The starting design was a 122-residue nanobody (VHH) that found no well-defined way of sitting on its modelled target, the ribonuclease VapC from Pseudomonadota. All structures and binding outcomes here were computed, and no affinity was measured.

Target sequence: MVIVLDTNLLVRLLARDDEEQASRVAALLEDRSAFVPLSVLLETEWVLRSVYGLGPSAVTAAFRKLLGLAGVSAEAPGRIAQALRWYEQGFDFAGALHLATAVEVGADALATFDDKLRHLAARHSAGRVIEP

Starting nanobody: QVQLVESGGGSVQAGGSLRLSCAASGSIFSIDVMGWYRQAPGKQRELVAAINRRGNAFYADFVKGRFTISRDNAKNTVYLQMNSLKPEDTAVYYCKAADERRSYAGDDGSYWGQGTQVTVSS

Backbone model:
Amino acid sequence: MVIVLDTNLLVRLLARDDEEQASRVAALLEDRSAFVPLSVLLETEWVLRSVYGLGPSAVTAAFRKLLGLAGVSAEAPGRIAQALRWYEQGFDFAGALHLATAVEVGADALATFDDKLRHLAARHSAGRVIEP
Amino acid sequence: QVQLVESGGGSVQAGGSLRLSCAASGSIFSIDVMGWYRQAPGKQRELVAAINRRGNAFYADFVKGRFTISRDNAKNTVYLQMNSLKPEDTAVYYCKAADERRSYAGDDGSYWGQGTQVTVSS
């Protein structure tokens, strides 16, 4: 049986702000295969960061641990891995994921108003980012 | 320095609706996520809903589709539309804004409003 995990379940599991609910989510995963969409990871990251105050290293460790579990798979795992590497280098996670998507599909550039993303991408030779 | 001003609280009968507003002013450029928390007497403050600048929202489980968070970036204002209100929704509702620069530096990085009372009677 394969289930899709939503943001609320992931937040319970990763933030562990309610140990009873966290244990119920962990038990759910013991005998099921789980799929994590990109949209859910995007939502989970900003919730962990902005609602729970977790830094990029803590969020990255949590995501890598989750995605390393047997029976857990994710949408576009290579893209997630690249996004997490950039995230650890100071990129915001959504921007890193968008840039990884642009590179993967062979786009000439990612267009954005995000000056920080553009400067970080140039500094790390991470792909072409342009201002419209 | 960010200032948050809540409005829209009040008393309503069960099943009724209220719309809360929170206007942000000051040094708001690094504020991405804003949200609503509530605190009932004798209970801990709990998340109700949060929304980022792109309009993506996260809701506590007890909301169950009854509340909708939204924002108007031009007015730097966040709204909470509360429908199908129940007596257990009675609480002081607080607006919160998260400063993304300070959160990563280990600071609290949060600004809070003074709170607005919501009372739901049977």

Residues are numbered sequentially along each chain, not by an antibody scheme. Each trial changed the reference, meaning the best design up to that point, and was compared with it.

## Trial 1: V33S

V33S, in CDR1, was predicted to stabilize the complex and became the reference. The nanobody now took up a defined position, with its Ser33 resting against the target's Trp46. A smaller, polar side chain may have eased this particular approach, but the start offered no reliable contacts for comparison.

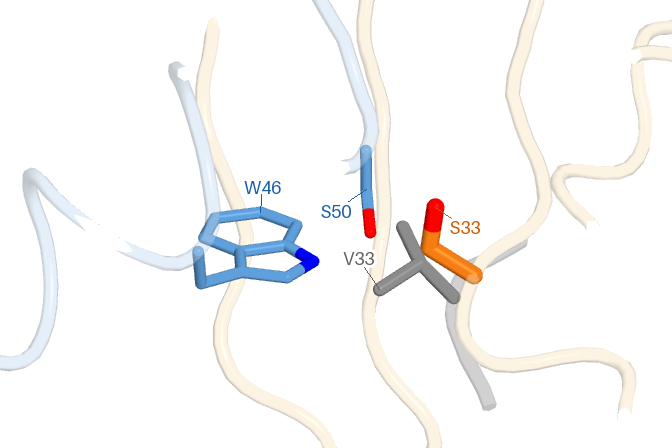
V33S beside target Trp46 and Ser50, with the old side chain in gray, the new one in orange and target residues in blue. Each close-up shows one of several predicted models, with close polar atoms joined by dashes; the text counts only contacts that most of the models share.

## Trial 2: A98L+Y104F

With A98L+Y104F, both in CDR3, predicted affinity fell sharply, and the pair was dropped. The binder's Ala98 had lain against target Ser50, and its Tyr104 against target Arg49, Pro56, Tyr87 and Asp92. The variant had no dependable placement. Leucine may have crowded the spot beside Ser50, or the tyrosine hydroxyl may have mattered among polar neighbours; the trial could not separate the two.

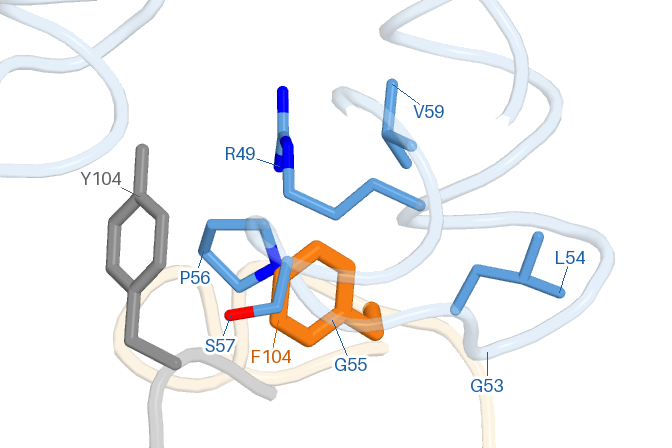
Y104F, with the variant laid onto the earlier design's pose, near target Arg49, Pro56 and Val59.

## Trial 3: Y104L

Y104L raised predicted affinity and was carried forward. The pose shifted: the binder's Leu104 gave up the tyrosine's contacts and formed a backbone-to-backbone hydrogen bond with target Ser50. In CDR2, Asn56 came against target Glu43 and Phe58 against target Val51. The binder's Ser33 traded its nonpolar contact with Trp46 for a hydrogen bond, while its Asp32 lost a salt bridge to target Arg49 and a hydrogen bond to Ser50. Removing the ring probably allowed a better seating that outweighed those losses.

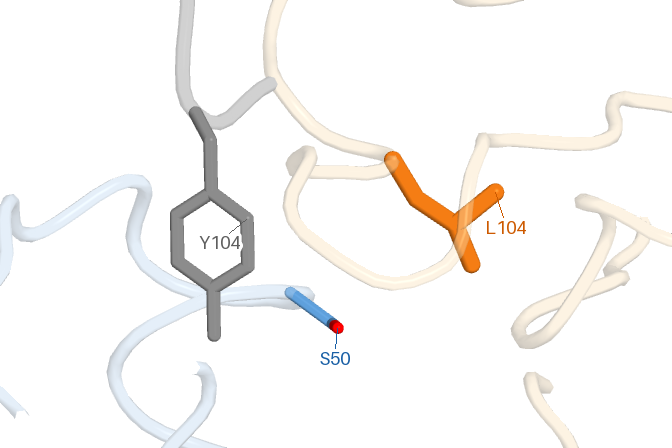
Y104L next to target Ser50, with the old binder laid onto the new pose.

## Trial 4: F58L

F58L was predicted to destabilize the complex severely and was not kept. The binder's Phe58 had covered a hydrophobic patch formed by target Trp46, Val47 and Val51, and with leucine the docking became uncertain. Leucine is also nonpolar but smaller and branched, so the patch seemed to need the broad, flat face of a ring.

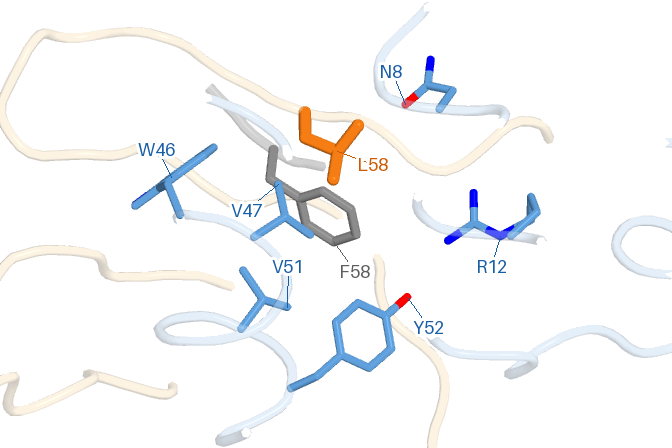
F58L among target Trp46, Val47, Val51 and Tyr52.

## Trial 5: N56Y+L104H

Predicted affinity fell with N56Y+L104H, so the reference stood. The binder's Asn56 had touched target Glu43 and Trp46, and Leu104 had supplied the backbone bond to target Ser50. Afterwards the nanobody could not be placed with certainty. Tyrosine may have been too bulky at 56, or histidine too polar at 104, but neither was tested alone.

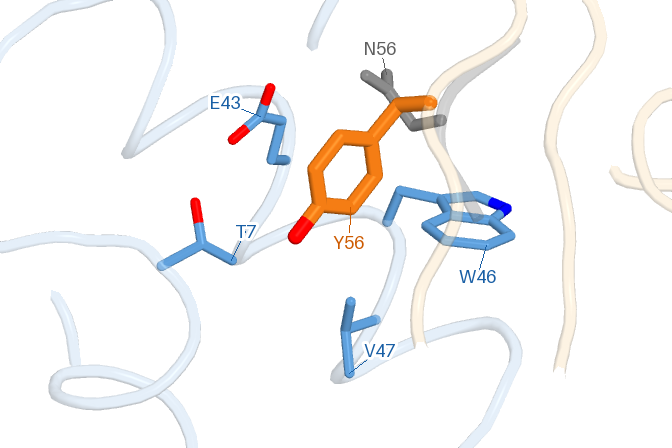
N56Y near target Glu43, Trp46 and Val47.

## Trial 6: D32E+L104V

D32E+L104V brought a large drop in predicted affinity and was discarded. The binder's Asp32, in CDR1, had only grazed target Trp46 and Arg49, whereas Leu104 was bonded to target Ser50. No clear binding mode survived. Valine branches close to the backbone and might have disturbed that bond, though the longer acid at 32 could also have been responsible.

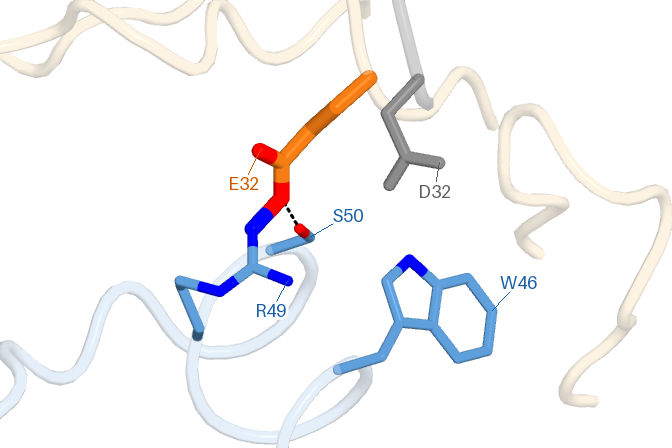
D32E beside target Trp46, Arg49 and Ser50.

## Trial 7: F58Y

F58Y left predicted affinity essentially unchanged, and phenylalanine stayed in the reference. The binder's Tyr58 kept the ring contacts with target Trp46, Val47 and Val51 and added a hydrogen bond to target Tyr52. Burying a hydroxyl strips it of water, a cost that the new bond may have only just repaid.

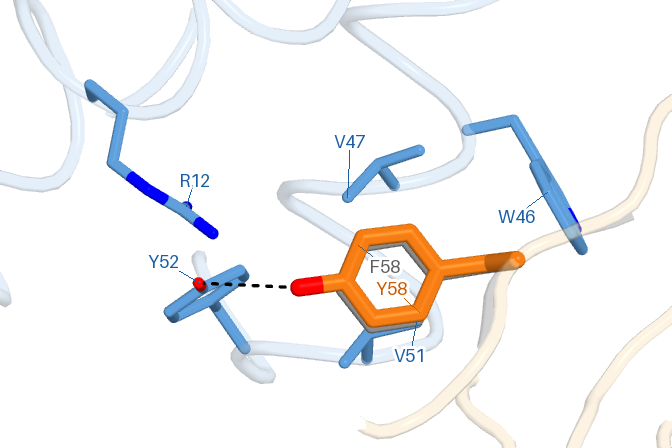
F58Y with target Trp46, Val47, Val51 and Tyr52.

## Trial 8: L104R

L104R was predicted to destabilize the complex greatly and was set aside. The binder's Leu104 had been held to target Ser50 through its backbone, and the arginine variant had no settled position. Arginine has the same backbone groups, so its long, charged side chain presumably fitted poorly in the seating that leucine allowed.

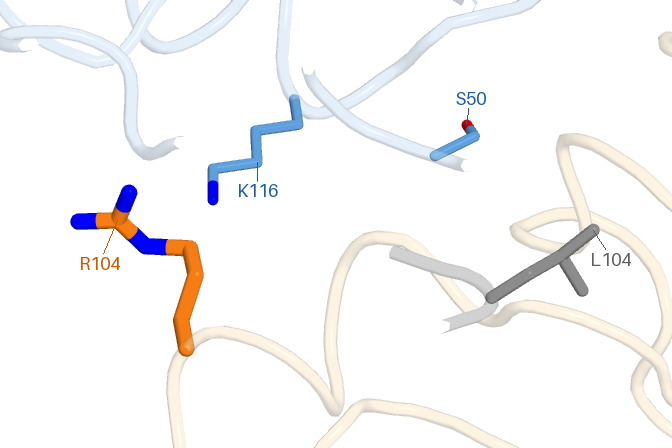
L104R, with the variant laid onto the earlier design's pose, near target Ser50 and Lys116.

## Trial 9: F58D

Predicted affinity fell steeply with F58D, which was not retained. The binder's ring on target Trp46, Val47 and Val51 was gone, and so was any well-defined pose. Aspartate would have left much of this nonpolar patch uncovered while bringing a charge up to it, and both effects were probably costly.

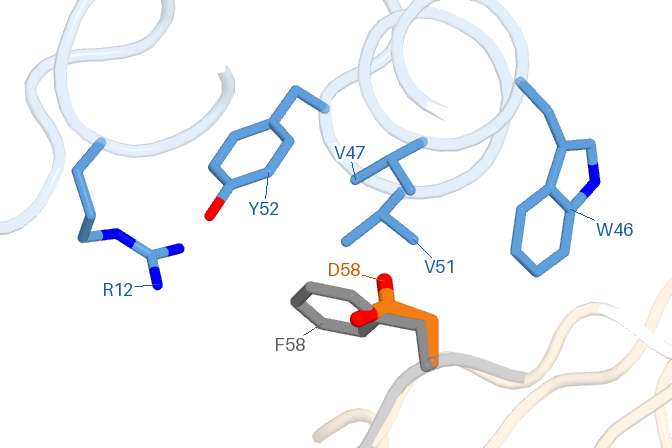
F58D, with the variant laid onto the earlier design's pose, near target Arg12, Trp46, Val47 and Val51.

## Trial 10: R101G

R101G, in CDR3, was predicted to stabilize the complex and joined the reference. The binder's Arg101 had formed salt bridges with target Asp92 and Asp114, but it also pressed against the like-charged target Lys116. Gly101 made only a glancing contact with target Arg49. Exposed salt bridges often contribute little, so relief from repulsion, or a more flexible loop, may have been worth more than they were.

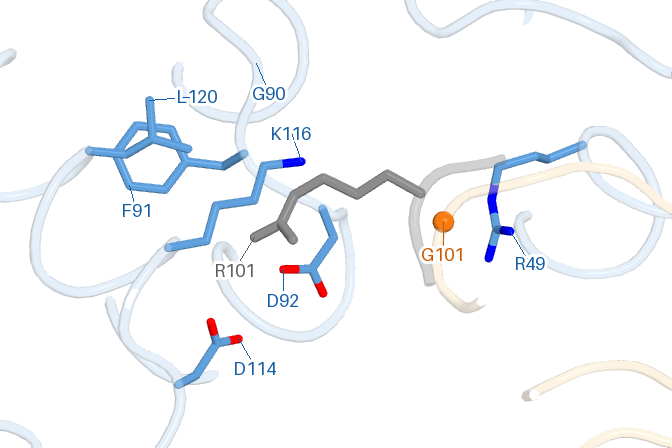
R101G near target Arg49, Asp92, Asp114 and Lys116.

## Trial 11: A57K+F58I

The CDR2 pair A57K+F58I cut predicted affinity heavily and was rejected. The binder's Lys57, like the alanine before it, only skimmed target Glu43 and Trp46. Its Phe58 had by now been reaching target Val11 and Tyr52 as well as Trp46, Val47 and Val51, and isoleucine held only the latter group. The binder's Ser33 also lost a hydrogen bond to target Ser50. The missing ring was the likelier cause, given the leucine result, although a contribution from lysine could not be excluded.

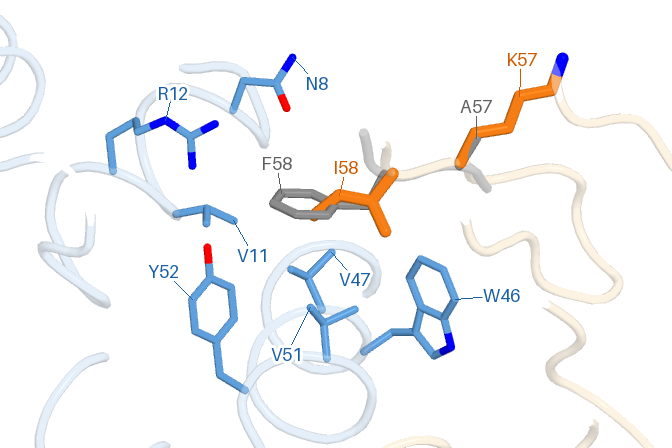
A57K+F58I with target Val11, Trp46, Val47, Val51 and Tyr52.

## Trial 12: F58Y

F58Y, now in the Gly101 background, made no appreciable difference to predicted affinity and was not adopted. Like phenylalanine, the binder's Tyr58 lay against target Val11, Trp46, Val47 and Val51. It also hydrogen-bonded to target Arg12 and Tyr52, the latter previously a packing contact. The ring appeared to do most of the work, with the polar bonds offering little net return.

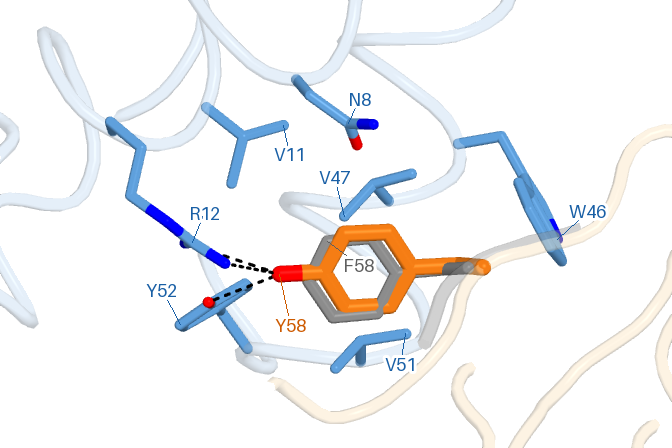
F58Y among target Val11, Arg12, Trp46, Val47, Val51 and Tyr52.

## Trial 13: S33V

Predicted affinity rose with S33V, which restored the starting residue and gave a new reference. The binder's Ser33 had hydrogen-bonded to target Trp46 and Ser50, whereas valine simply nestled against Ser50. In CDR3, Leu104 gained contact with target Val51, and Ala105 formed a backbone-to-backbone hydrogen bond with that same residue. In CDR2, Phe58 left Val51 and reached target Asn8, Ala50 lost its packing against Trp46, and Asn56 lost target Glu43.

The gain plausibly came from this closer fit of CDR3. Since the opposite change had helped in trial 1, the preference at 33 seemed to depend on the rest of the binder, which had since acquired Leu104 and Gly101.

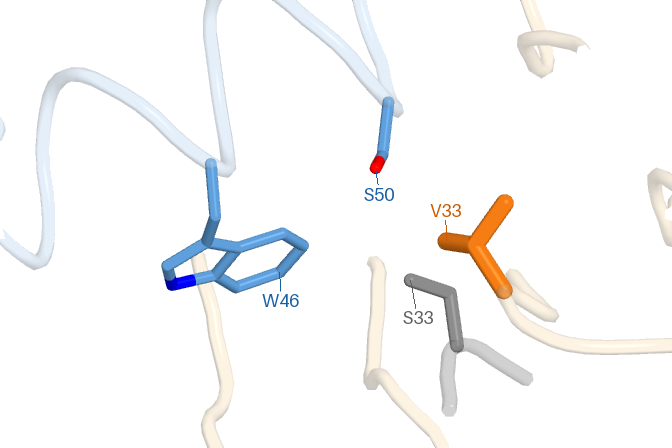
S33V beside target Trp46 and Ser50.

## Trial 14: F58S

F58S was predicted to destabilize the complex strongly and went no further. The binder's Phe58 had spanned target Thr7, Asn8, Val11, Trp46 and Val47, of which serine reached only Val47. The binder's framework residue Asp61 picked up a contact and a hydrogen bond with target Gln21, apparently too little to make up for the vacated space.

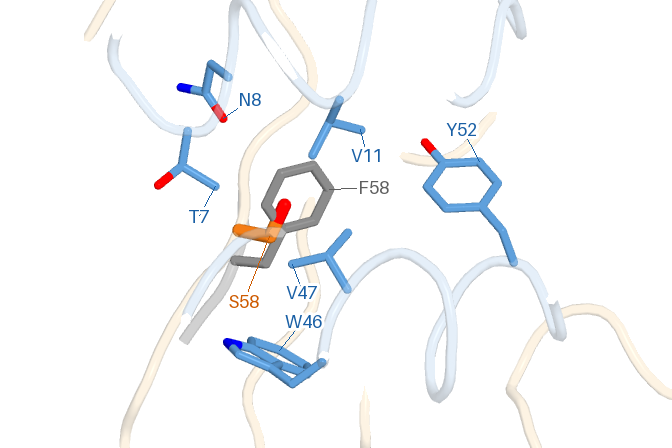
F58S with target Thr7, Asn8, Val11, Trp46 and Val47.

## Trial 15: I28T+F58Y

I28T+F58Y increased predicted affinity, and both changes entered the reference. Binder position 28, in CDR1, had no persistent contact with the target as either residue. Tyr58 retained target Thr7, Val11, Trp46 and Val47, gave up Asn8, and hydrogen-bonded to target Arg12. That bond may have been better placed in the Val33 background, or threonine may have acted indirectly on CDR1. Tyrosine alone had twice been neutral and was not isolated here, so the credit remained unassigned.

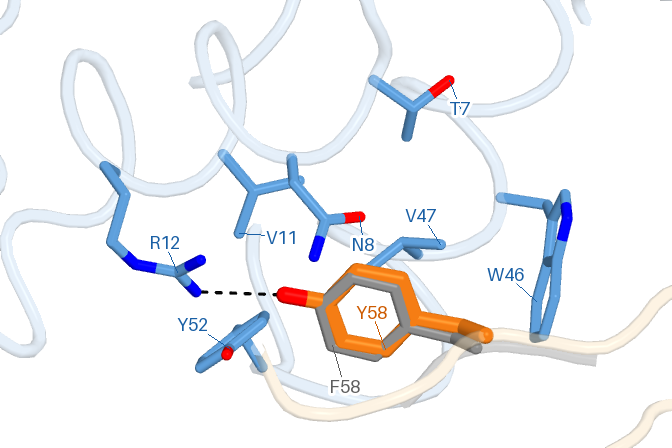
F58Y near target Thr7, Val11, Arg12, Trp46 and Val47.

## Trial 16: Y58W

Y58W lowered predicted affinity, and tyrosine was retained. The binder's Trp58 lay against target Asn8, Val11, Trp46, Val47, Val51 and Tyr52 and hydrogen-bonded to Asn8, but it lost the contact with target Thr7 and the bond to target Arg12. Wider coverage did not help, perhaps because the larger ring fitted less comfortably and lacked a hydroxyl to offer the arginine.

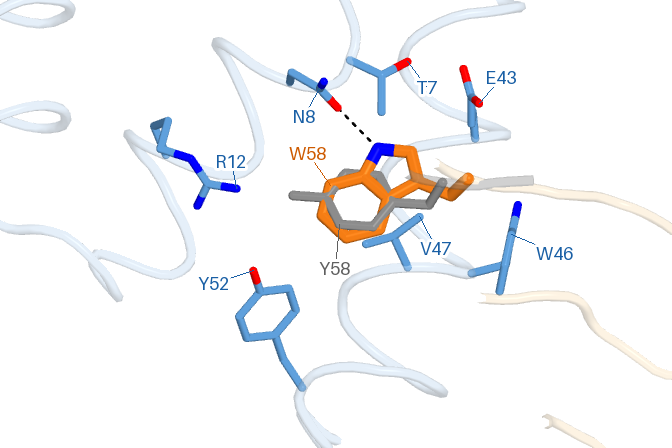
Y58W among target Thr7, Asn8, Arg12, Trp46, Val47 and Tyr52.

## Trial 17: D32L+A50L

With D32L+A50L, predicted affinity fell a long way, and neither change was kept. The binder's Asp32 had just brushed target Ser50, and its Ala50, in CDR2, had lightly touched target Trp46 and Val51. The variant no longer docked in a consistent way. Light contact need not mean spare room, and leucine at 50 may have wedged the surfaces apart, though the loss of the acid at 32 could also have mattered.

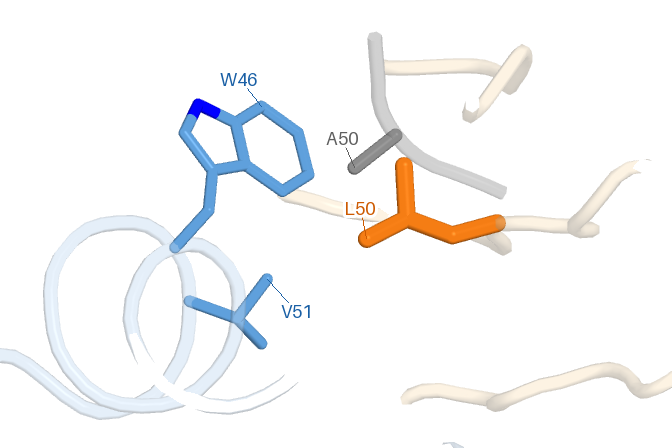
A50L beside target Trp46 and Val51.

## Trial 18: N56M

N56M was about neutral for predicted affinity, so the reference remained in place. The binder's Met56 preserved asparagine's contact with target Trp46 and extended to target Glu43. A nonpolar chain lying beside a carboxylate probably had little to gain there.

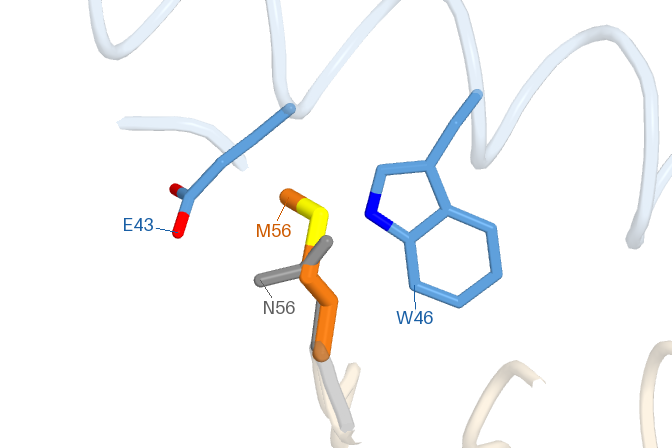
N56M next to target Glu43 and Trp46.

## The final design

The best design overall was the one from trial 15. It differed from the start by I28T+F58Y+R101G+Y104L, position 33 having returned to valine. Its predicted affinity was far higher than the start's, and its interface was modelled with confidence.

Final nanobody: QVQLVESGGGSVQAGGSLRLSCAASGSTFSIDVMGWYRQAPGKQRELVAAINRRGNAYYADFVKGRFTISRDNAKNTVYLQMNSLKPEDTAVYYCKAADEGRSLAGDDGSYWGQGTQVTVSS

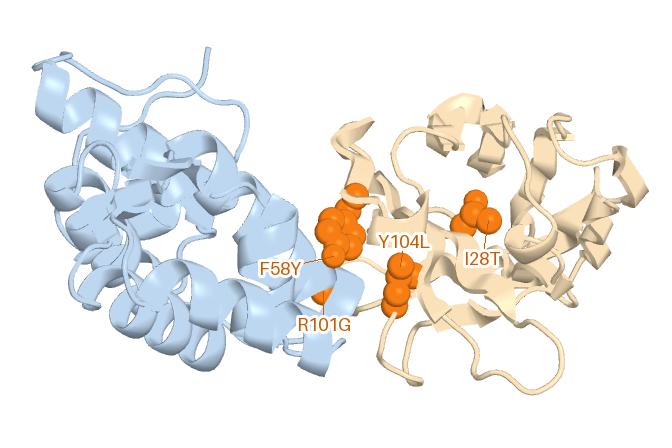
The whole final complex, with the target in pale blue, the binder in pale orange and side chains that differ from the start as orange spheres.

## What the predictions favored

The modelled site was mostly helical, centred on the target's Trp46 to Tyr52 and extending to its Thr7, Asn8, Val11 and Arg12. Binder position 58 carried the main hydrophobic contact, and the predictions favored a six-membered aromatic ring there. Phenylalanine and tyrosine both served, with tyrosine covering Thr7, Val11, Trp46 and Val47 while bonding to Arg12. Nearby, the binder's Tyr59 backbone and Asp61 hydrogen-bonded to Asn8, and Asp61 formed a salt bridge with Arg12. Its Asn52 and Asn56 flanked Trp46, and its framework Leu47 met Val51. Of these supporting positions only 56 was varied, and methionine did about as well as asparagine.

CDR3 held the end of the target helix, through backbone bonds from the binder's Leu104 to Ser50 and from Ala105 to Val51. Ser103 also lay against target Ser50, and Ala105 against target Tyr52. The predictions favored leucine at 104, glycine over arginine at 101 and, once those were in place, valine over serine at 33, next to Ser50.

They argued against small, aliphatic or acidic residues at 58, against enlarging that ring to tryptophan, and against arginine at 104. Leucine at binder positions 32, 50 or 98, glutamate at 32, tyrosine at 56, lysine at 57, and phenylalanine, histidine or valine at 104 appeared only in unfavorable pairs, so each remained suspect without being singled out. Overall, the predictions favored a well-fitted ring and backbone pairing over additional side-chain hydrogen bonds or salt bridges.